# Minibinder variants against a Pseudonocardiaceae AMP-binding enzyme

The target is an AMP-binding enzyme from Pseudonocardiaceae, or possibly one domain of it.

Target sequence: MSDFVFPATSSARAAPFALSSRDVELTHAELAKAVEAVADGEQTMVDGVVTPYHLVLAWSRLSGAPQRLSPAGGTVLVAALPAEDLDELAAGALAVVQAGGWVHCVSSARAGDVLDELTAVHATDLVAAASSLRMFRRALEAELVAGPLSVLAVFEGLQRSESHTRRERRTLLPALYSRLGGRLLTIRCVGEPLDPETTTFYTRAGLLVRHAFSDNV

Starting binder: MSYEEQKELLKKKILEFLEKLEKGEFTDNSEDIIIVIKLAMKRYFPDDEELQEKLEKVLKKMR

Co-folded model of the target and the binder:
């Protein structure tokens, strides 16, 4: 018998979607209904990448009180993880939707597809494995230097300013922040620790780098 | 402007910046600019000894 009731979110402050992918969009009310509708004996597929189906199944099987997490208001979390990392995602993603936030799952492992979907949903948080975060860095770096004149524009913009904060750095590299959707604040690395060079890339771009989900309590 | 002319302009601007840093004209953004220079050198000037030598001198001064 479950001793945990799946909580409903506050309707007035909720994001328009709770859980989505390219092919699926669920409001908070639709998500609650989907979790309740999971049939007994449904099997979780362990292949591929995390999808809304993986999360609905994981959440339908909750028992006990999960450890409390307090994500920032207005969180839009993009999940780009293989299915075997579902356990590292499920509790943090649940906390996001319980706070009225939005979780978007990317069905593709390709860096370009992940970045496109990250941009489209205006994500505040990206959760991925260290190897994926290195690939995203390489794709972003390639875009920064895609042509000699684009390099010159970035180069001259950085020379004209005094940058002392992460917020100021974001405004100095607008192409990078536009490519990331304009709201990205936190990179969440699961599994192995992220290498120092890649960590430095993200922190100099004005982002916070954290291991897994932060404890903001 | 042709692709090769764009690359030559880029190289000229990189060298001008590195000369400023050799003279000690650092700003808060100098490290971020060096990151962009390293990426540009790898992509557009992978075997350019002049740029490599200038960059190494600058990196020693930043330590």

All structures and binding outcomes here are predictions, with no affinity measurements behind them.

## Around target F155 and R204

The first variant makes the change I33F in binder helix 2, where the isoleucine rests against target F155, L158 and Q159. The modelled interface improves, and the variant becomes the baseline for subsequent changes. F33 keeps the same partners, while binder L10 and I14 gain contact with target F155, and binder D32 with target L158. The larger ring probably fills this patch better and helps its neighbours settle against it.

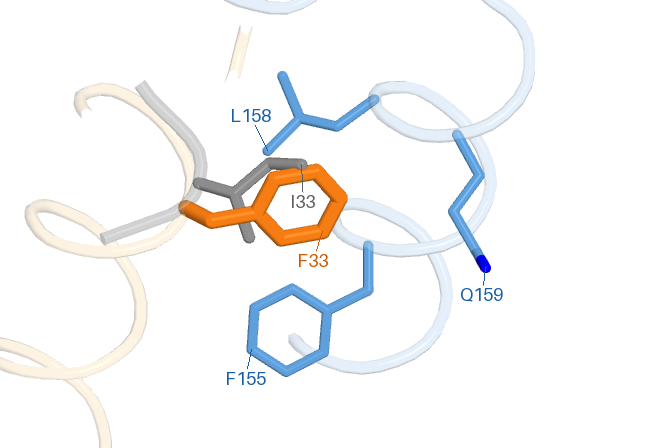
I33F, with the old side chain in gray, the new one in orange, and target F155, L158 and Q159 in blue. These views use one predicted model apiece and draw its polar contacts as dashes; the text follows the consensus of the predictions, so the two can differ.

F17L replaces a ring in binder helix 1 that touches target F155 and Q159. The variant scores level with the baseline, so F17 stays. Leucine reaches both residues, and binder K13 adds contacts with them, which suggests that an aromatic ring is dispensable here.

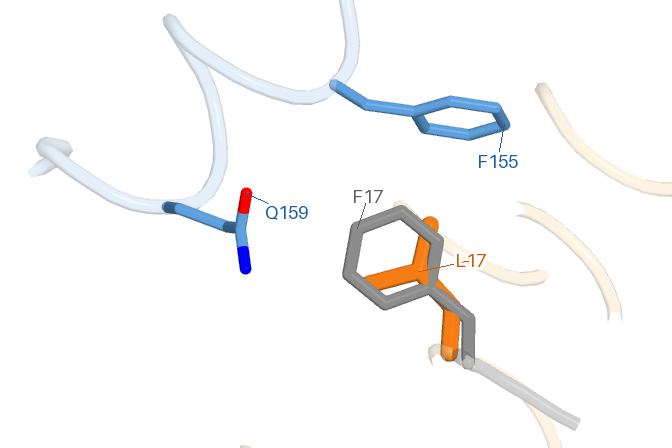
F17L beside target F155 and Q159.

I35M alters a binder helix 2 residue that only grazes target R204. This variant scores above the baseline and replaces it, carrying I33F+I35M forward. The methionine lies against target F201. Its longer, flexible, unbranched side chain apparently reaches a hydrophobic surface that isoleucine misses.

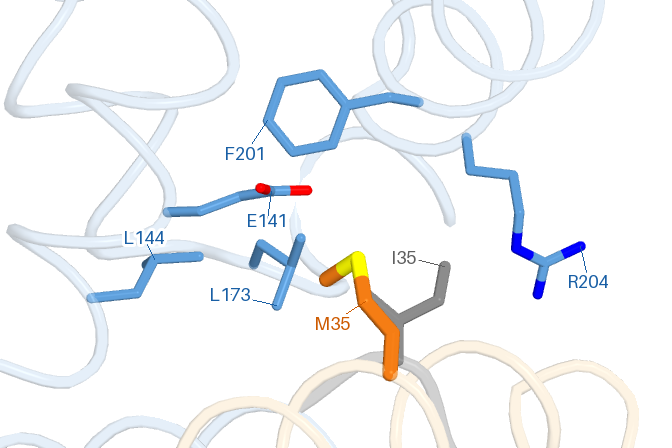
I35M among target E141, L144, L173, F201 and R204.

## Binder helix 1 at target P148

L10Y changes a binder leucine that sits against target P148, V151, L152 and F155. By the model, the variant is far less likely to bind, and it is dropped. No reliable bound arrangement emerges, so the tyrosine's contacts are unknown. A plausible reason is that its ring is too bulky for the space leucine occupies.

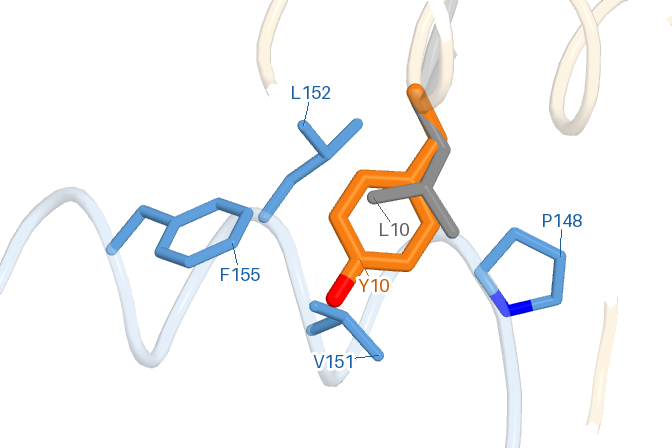
L10Y overlaid on the baseline's pose, with target P148, V151, L152 and F155.

Near the binder's N-terminus, Y3E swaps a tyrosine lying on target P148 for an acidic residue. The modelled interface holds steady, and the baseline keeps Y3. Glutamate makes no consistent contact with the target, so the ring's contact seems to contribute little.

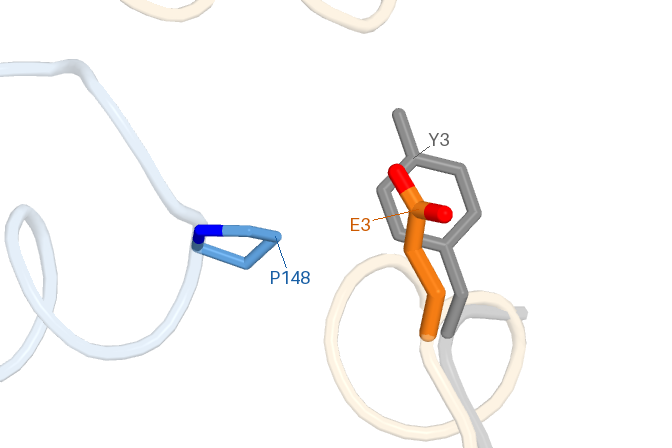
Y3E near target P148.

## The binder loop

Binder D28 touches target H164 and hydrogen-bonds through its backbone to target R204. With D28N, the design scores about the same, and the change is not kept. Asparagine stays against H164 and forms a hydrogen bond to it. A negative charge appears unnecessary at this position.

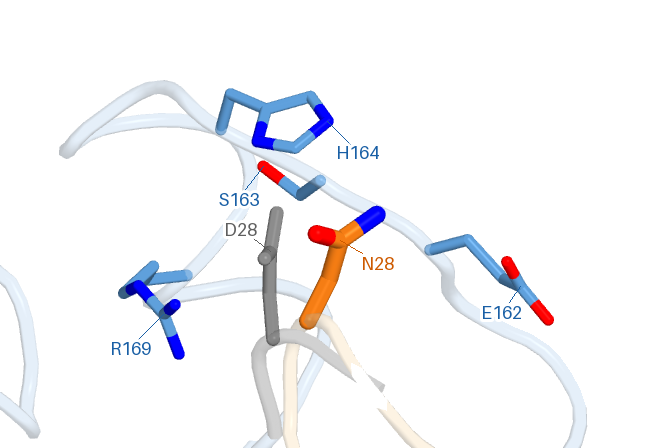
D28N alongside target E162, S163, H164 and R169.

N29T removes an asparagine that hydrogen-bonds to the backbone of target L158 and contacts target L172. Predicted binding is essentially unchanged, and N29 remains. Threonine only brushes target S161 and R204, which implies that the asparagine's contacts matter less than they appear to.

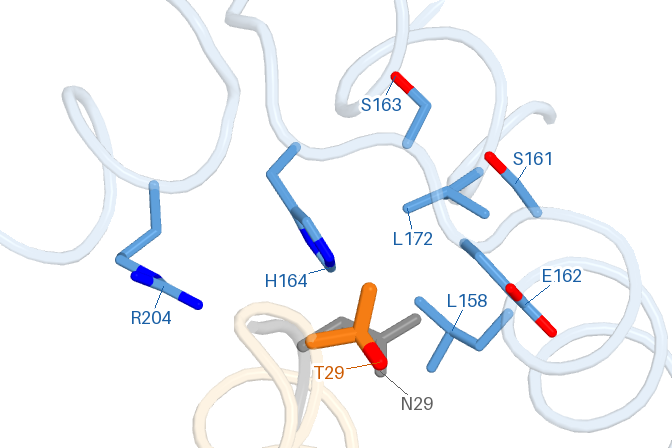
N29T with nearby target residues, including L158, S161, L172 and R204.

## The edge around target V145 to L149

K7R exchanges one basic residue for another in binder helix 1, where lysine hardly reaches target P148. The variant ties with the baseline and is set aside. Arginine makes equally marginal contact, so it probably has little to act on.

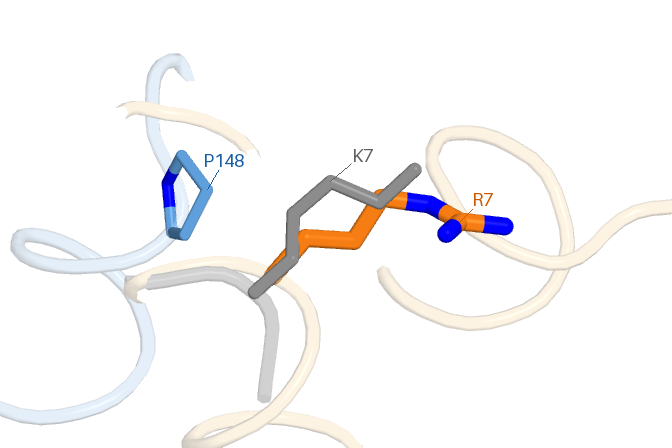
K7R near target P148.

Y44F takes the hydroxyl off a binder helix 2 tyrosine that hydrogen-bonds to the backbone of target V145, A146 and G147 and leans on G147 and P148. The model finds the variant about as likely to bind, and Y44 stays. Phenylalanine loses the hydrogen bonds but covers target V145, G147 and P148. Ring packing may be sufficient here, since a hydroxyl's bonds to the target partly just replace bonds to water.

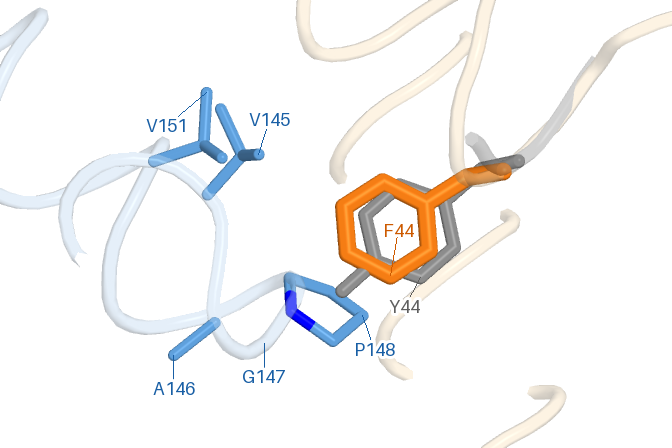
Y44F against target V145, A146, G147, P148 and V151.

In binder helix 1, Q6V replaces a glutamine touching target P148 and L149. The modelled interface neither improves nor deteriorates appreciably, leaving the baseline in place. Valine touches the same residues, so this contact does not seem to need the amide.

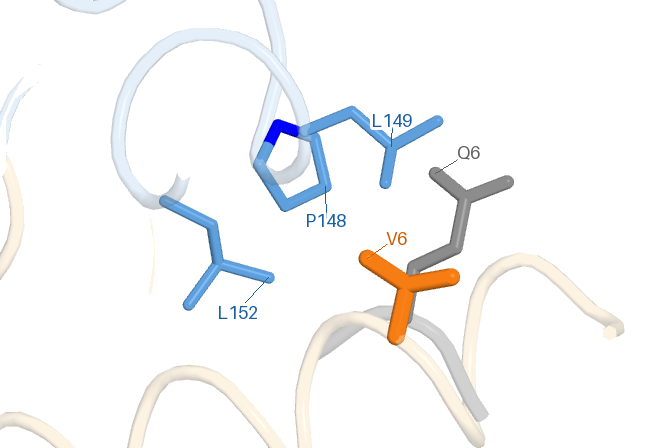
Q6V beside target P148, L149 and L152.

## Along the target helix bearing F155

F33Y adds a hydroxyl to the binder ring that meets target F155, L158 and Q159. It scores on a par with the baseline and is not adopted. Tyrosine retains those partners, touches target E162, and hydrogen-bonds to E162 and the Q159 backbone. Binder D28 also gains a salt bridge with target R169. The cost of stripping water from these polar groups may cancel what the new bonds offer.

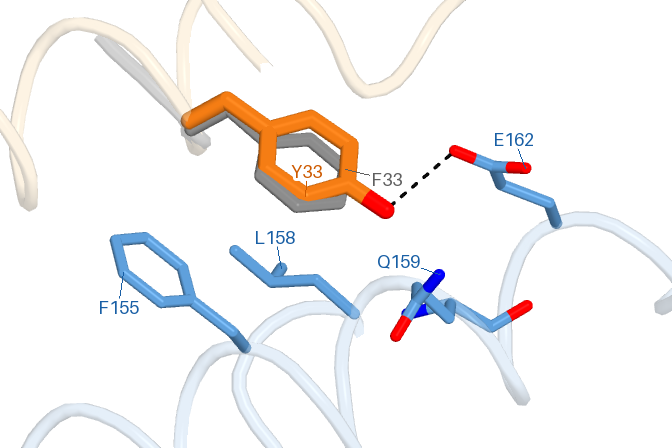
F33Y with target F155, L158, Q159 and E162.

F17V puts a much smaller residue where the binder's phenylalanine contacts target F155 and Q159. The prediction barely moves, and F17 is retained. Valine only skims F155, and binder L10 loses contact with target L152. As with F17L, binder K13 picks up target F155 and a hydrogen bond to Q159, which may compensate for the missing ring.

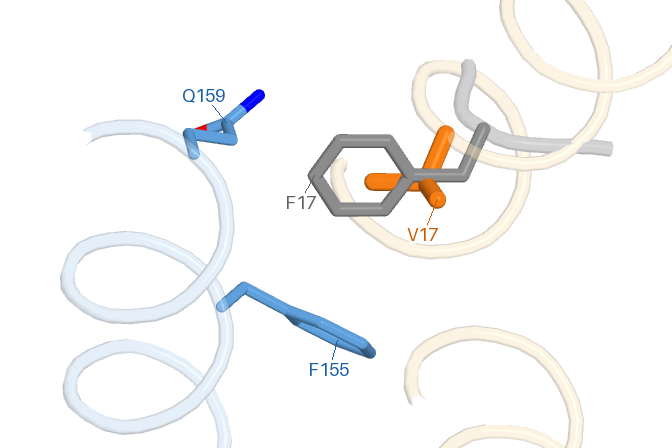
F17V next to target F155 and Q159.

L10F introduces a ring without a hydroxyl in place of the binder leucine nestled among target P148, V151, L152 and F155. The modelled interface deteriorates sharply, and the change is discarded. F10 loses P148 while keeping the others. Elsewhere, binder I14, F17 and A40 lose their contacts with target F155, Q159 and V151 respectively, although binder Y44 gains target V145. Taken with L10Y, this points to ring bulk as the problem, probably because it disturbs how both binder helices sit.

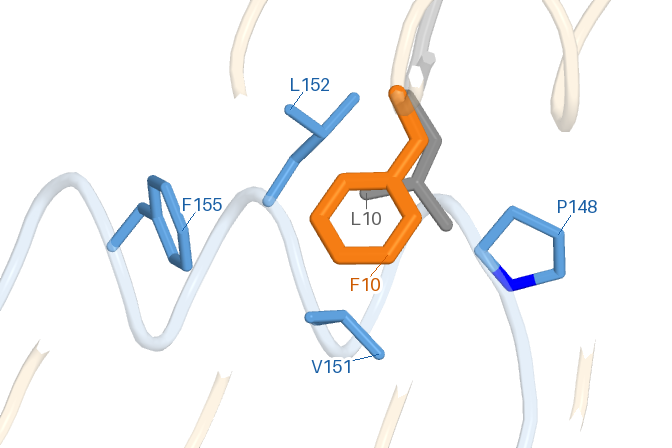
L10F among target P148, V151, L152 and F155.

## Target R204 and the P148 to Q159 stretch

E31L replaces a binder helix 2 glutamate that lies against target R204 and forms a salt bridge with it. The variant scores about even with the baseline, which keeps E31. Leucine still touches R204 but cannot pair with its charge. The bridge may be expendable because binder D32 also pairs with that arginine.

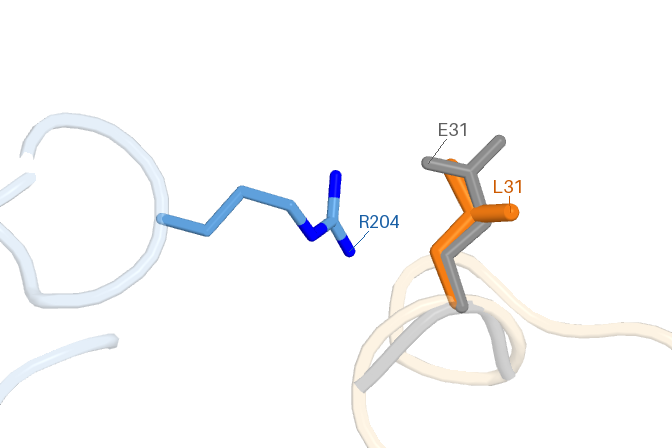
E31L beside target R204.

F33I restores the starting isoleucine, now with M35 present, where the binder's ring contacts target F155, L158 and Q159. It scores below the baseline, so F33 stays. Isoleucine holds F155 and L158 but no longer reaches Q159. This supports the inference that a broad ring suits the patch, with or without the methionine.

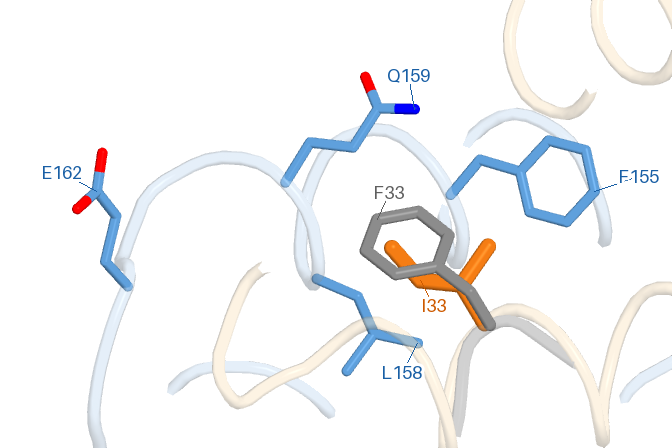
F33I with target F155, L158, Q159 and E162.

N29S shortens the binder loop residue that bonds to the backbone of target L158 and touches target L172. By the model, binding is about equally likely, and the baseline stands. Serine contacts target E162 instead, and binder T27 gains a contact and a hydrogen bond there too. Together with N29T, this suggests that the loop tolerates different small polar residues.

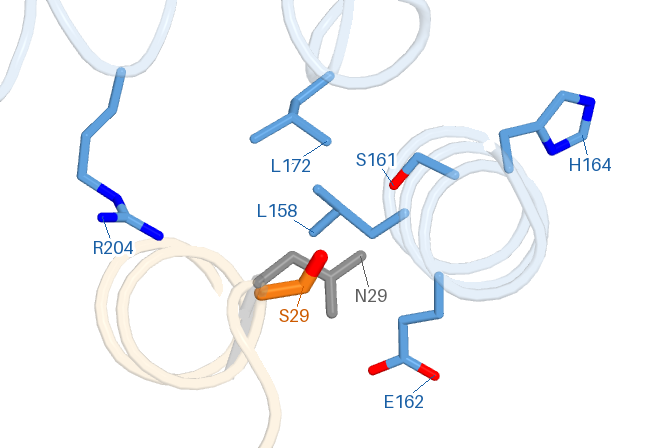
N29S amid target L158, S161, E162, H164, L172 and R204.

L10V trims the binder side chain that meets target P148, V151, L152 and F155. The modelled interface is comparable to the baseline's, and L10 is kept. Valine retains P148, V151 and L152 but loses F155, which binder K13 now touches. The site seems to accept a smaller aliphatic residue much more readily than a larger aromatic one.

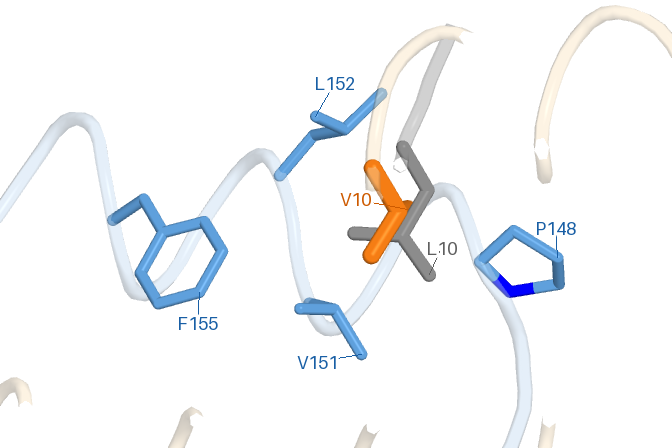
L10V among target P148, V151, L152 and F155.

## The whole interface

The best design is I33F+I35M. It scores far above the starting binder, and its interface is predicted with confidence.

Final binder: MSYEEQKELLKKKILEFLEKLEKGEFTDNSEDFIMVIKLAMKRYFPDDEELQEKLEKVLKKMR

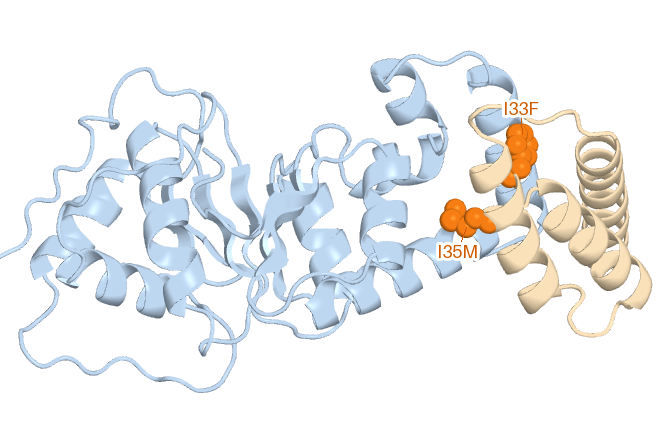
The final complex, with the target in pale blue, the binder in pale orange, and the side chains changed by I33F+I35M as orange spheres.

The predictions favor a binder whose helices present a fitted hydrophobic face to the target helix running through P148, V151, L152, F155 and L158. Binder position 33 does best with an aromatic ring, either phenylalanine or tyrosine, against target F155, L158 and Q159. Position 35 benefits from methionine, which reaches target F201. Position 10 calls for a compact aliphatic residue such as leucine or valine.

The model is more permissive at binder positions 3, 6, 7, 17, 28, 29, 31 and 44, although the changes there are tested only singly. Adding or removing hydrogen bonds and salt bridges around the hydrophobic face makes little predicted difference. The choices to avoid, by the model, are isoleucine at positions 33 and 35 and, above all, a bulky aromatic ring at position 10.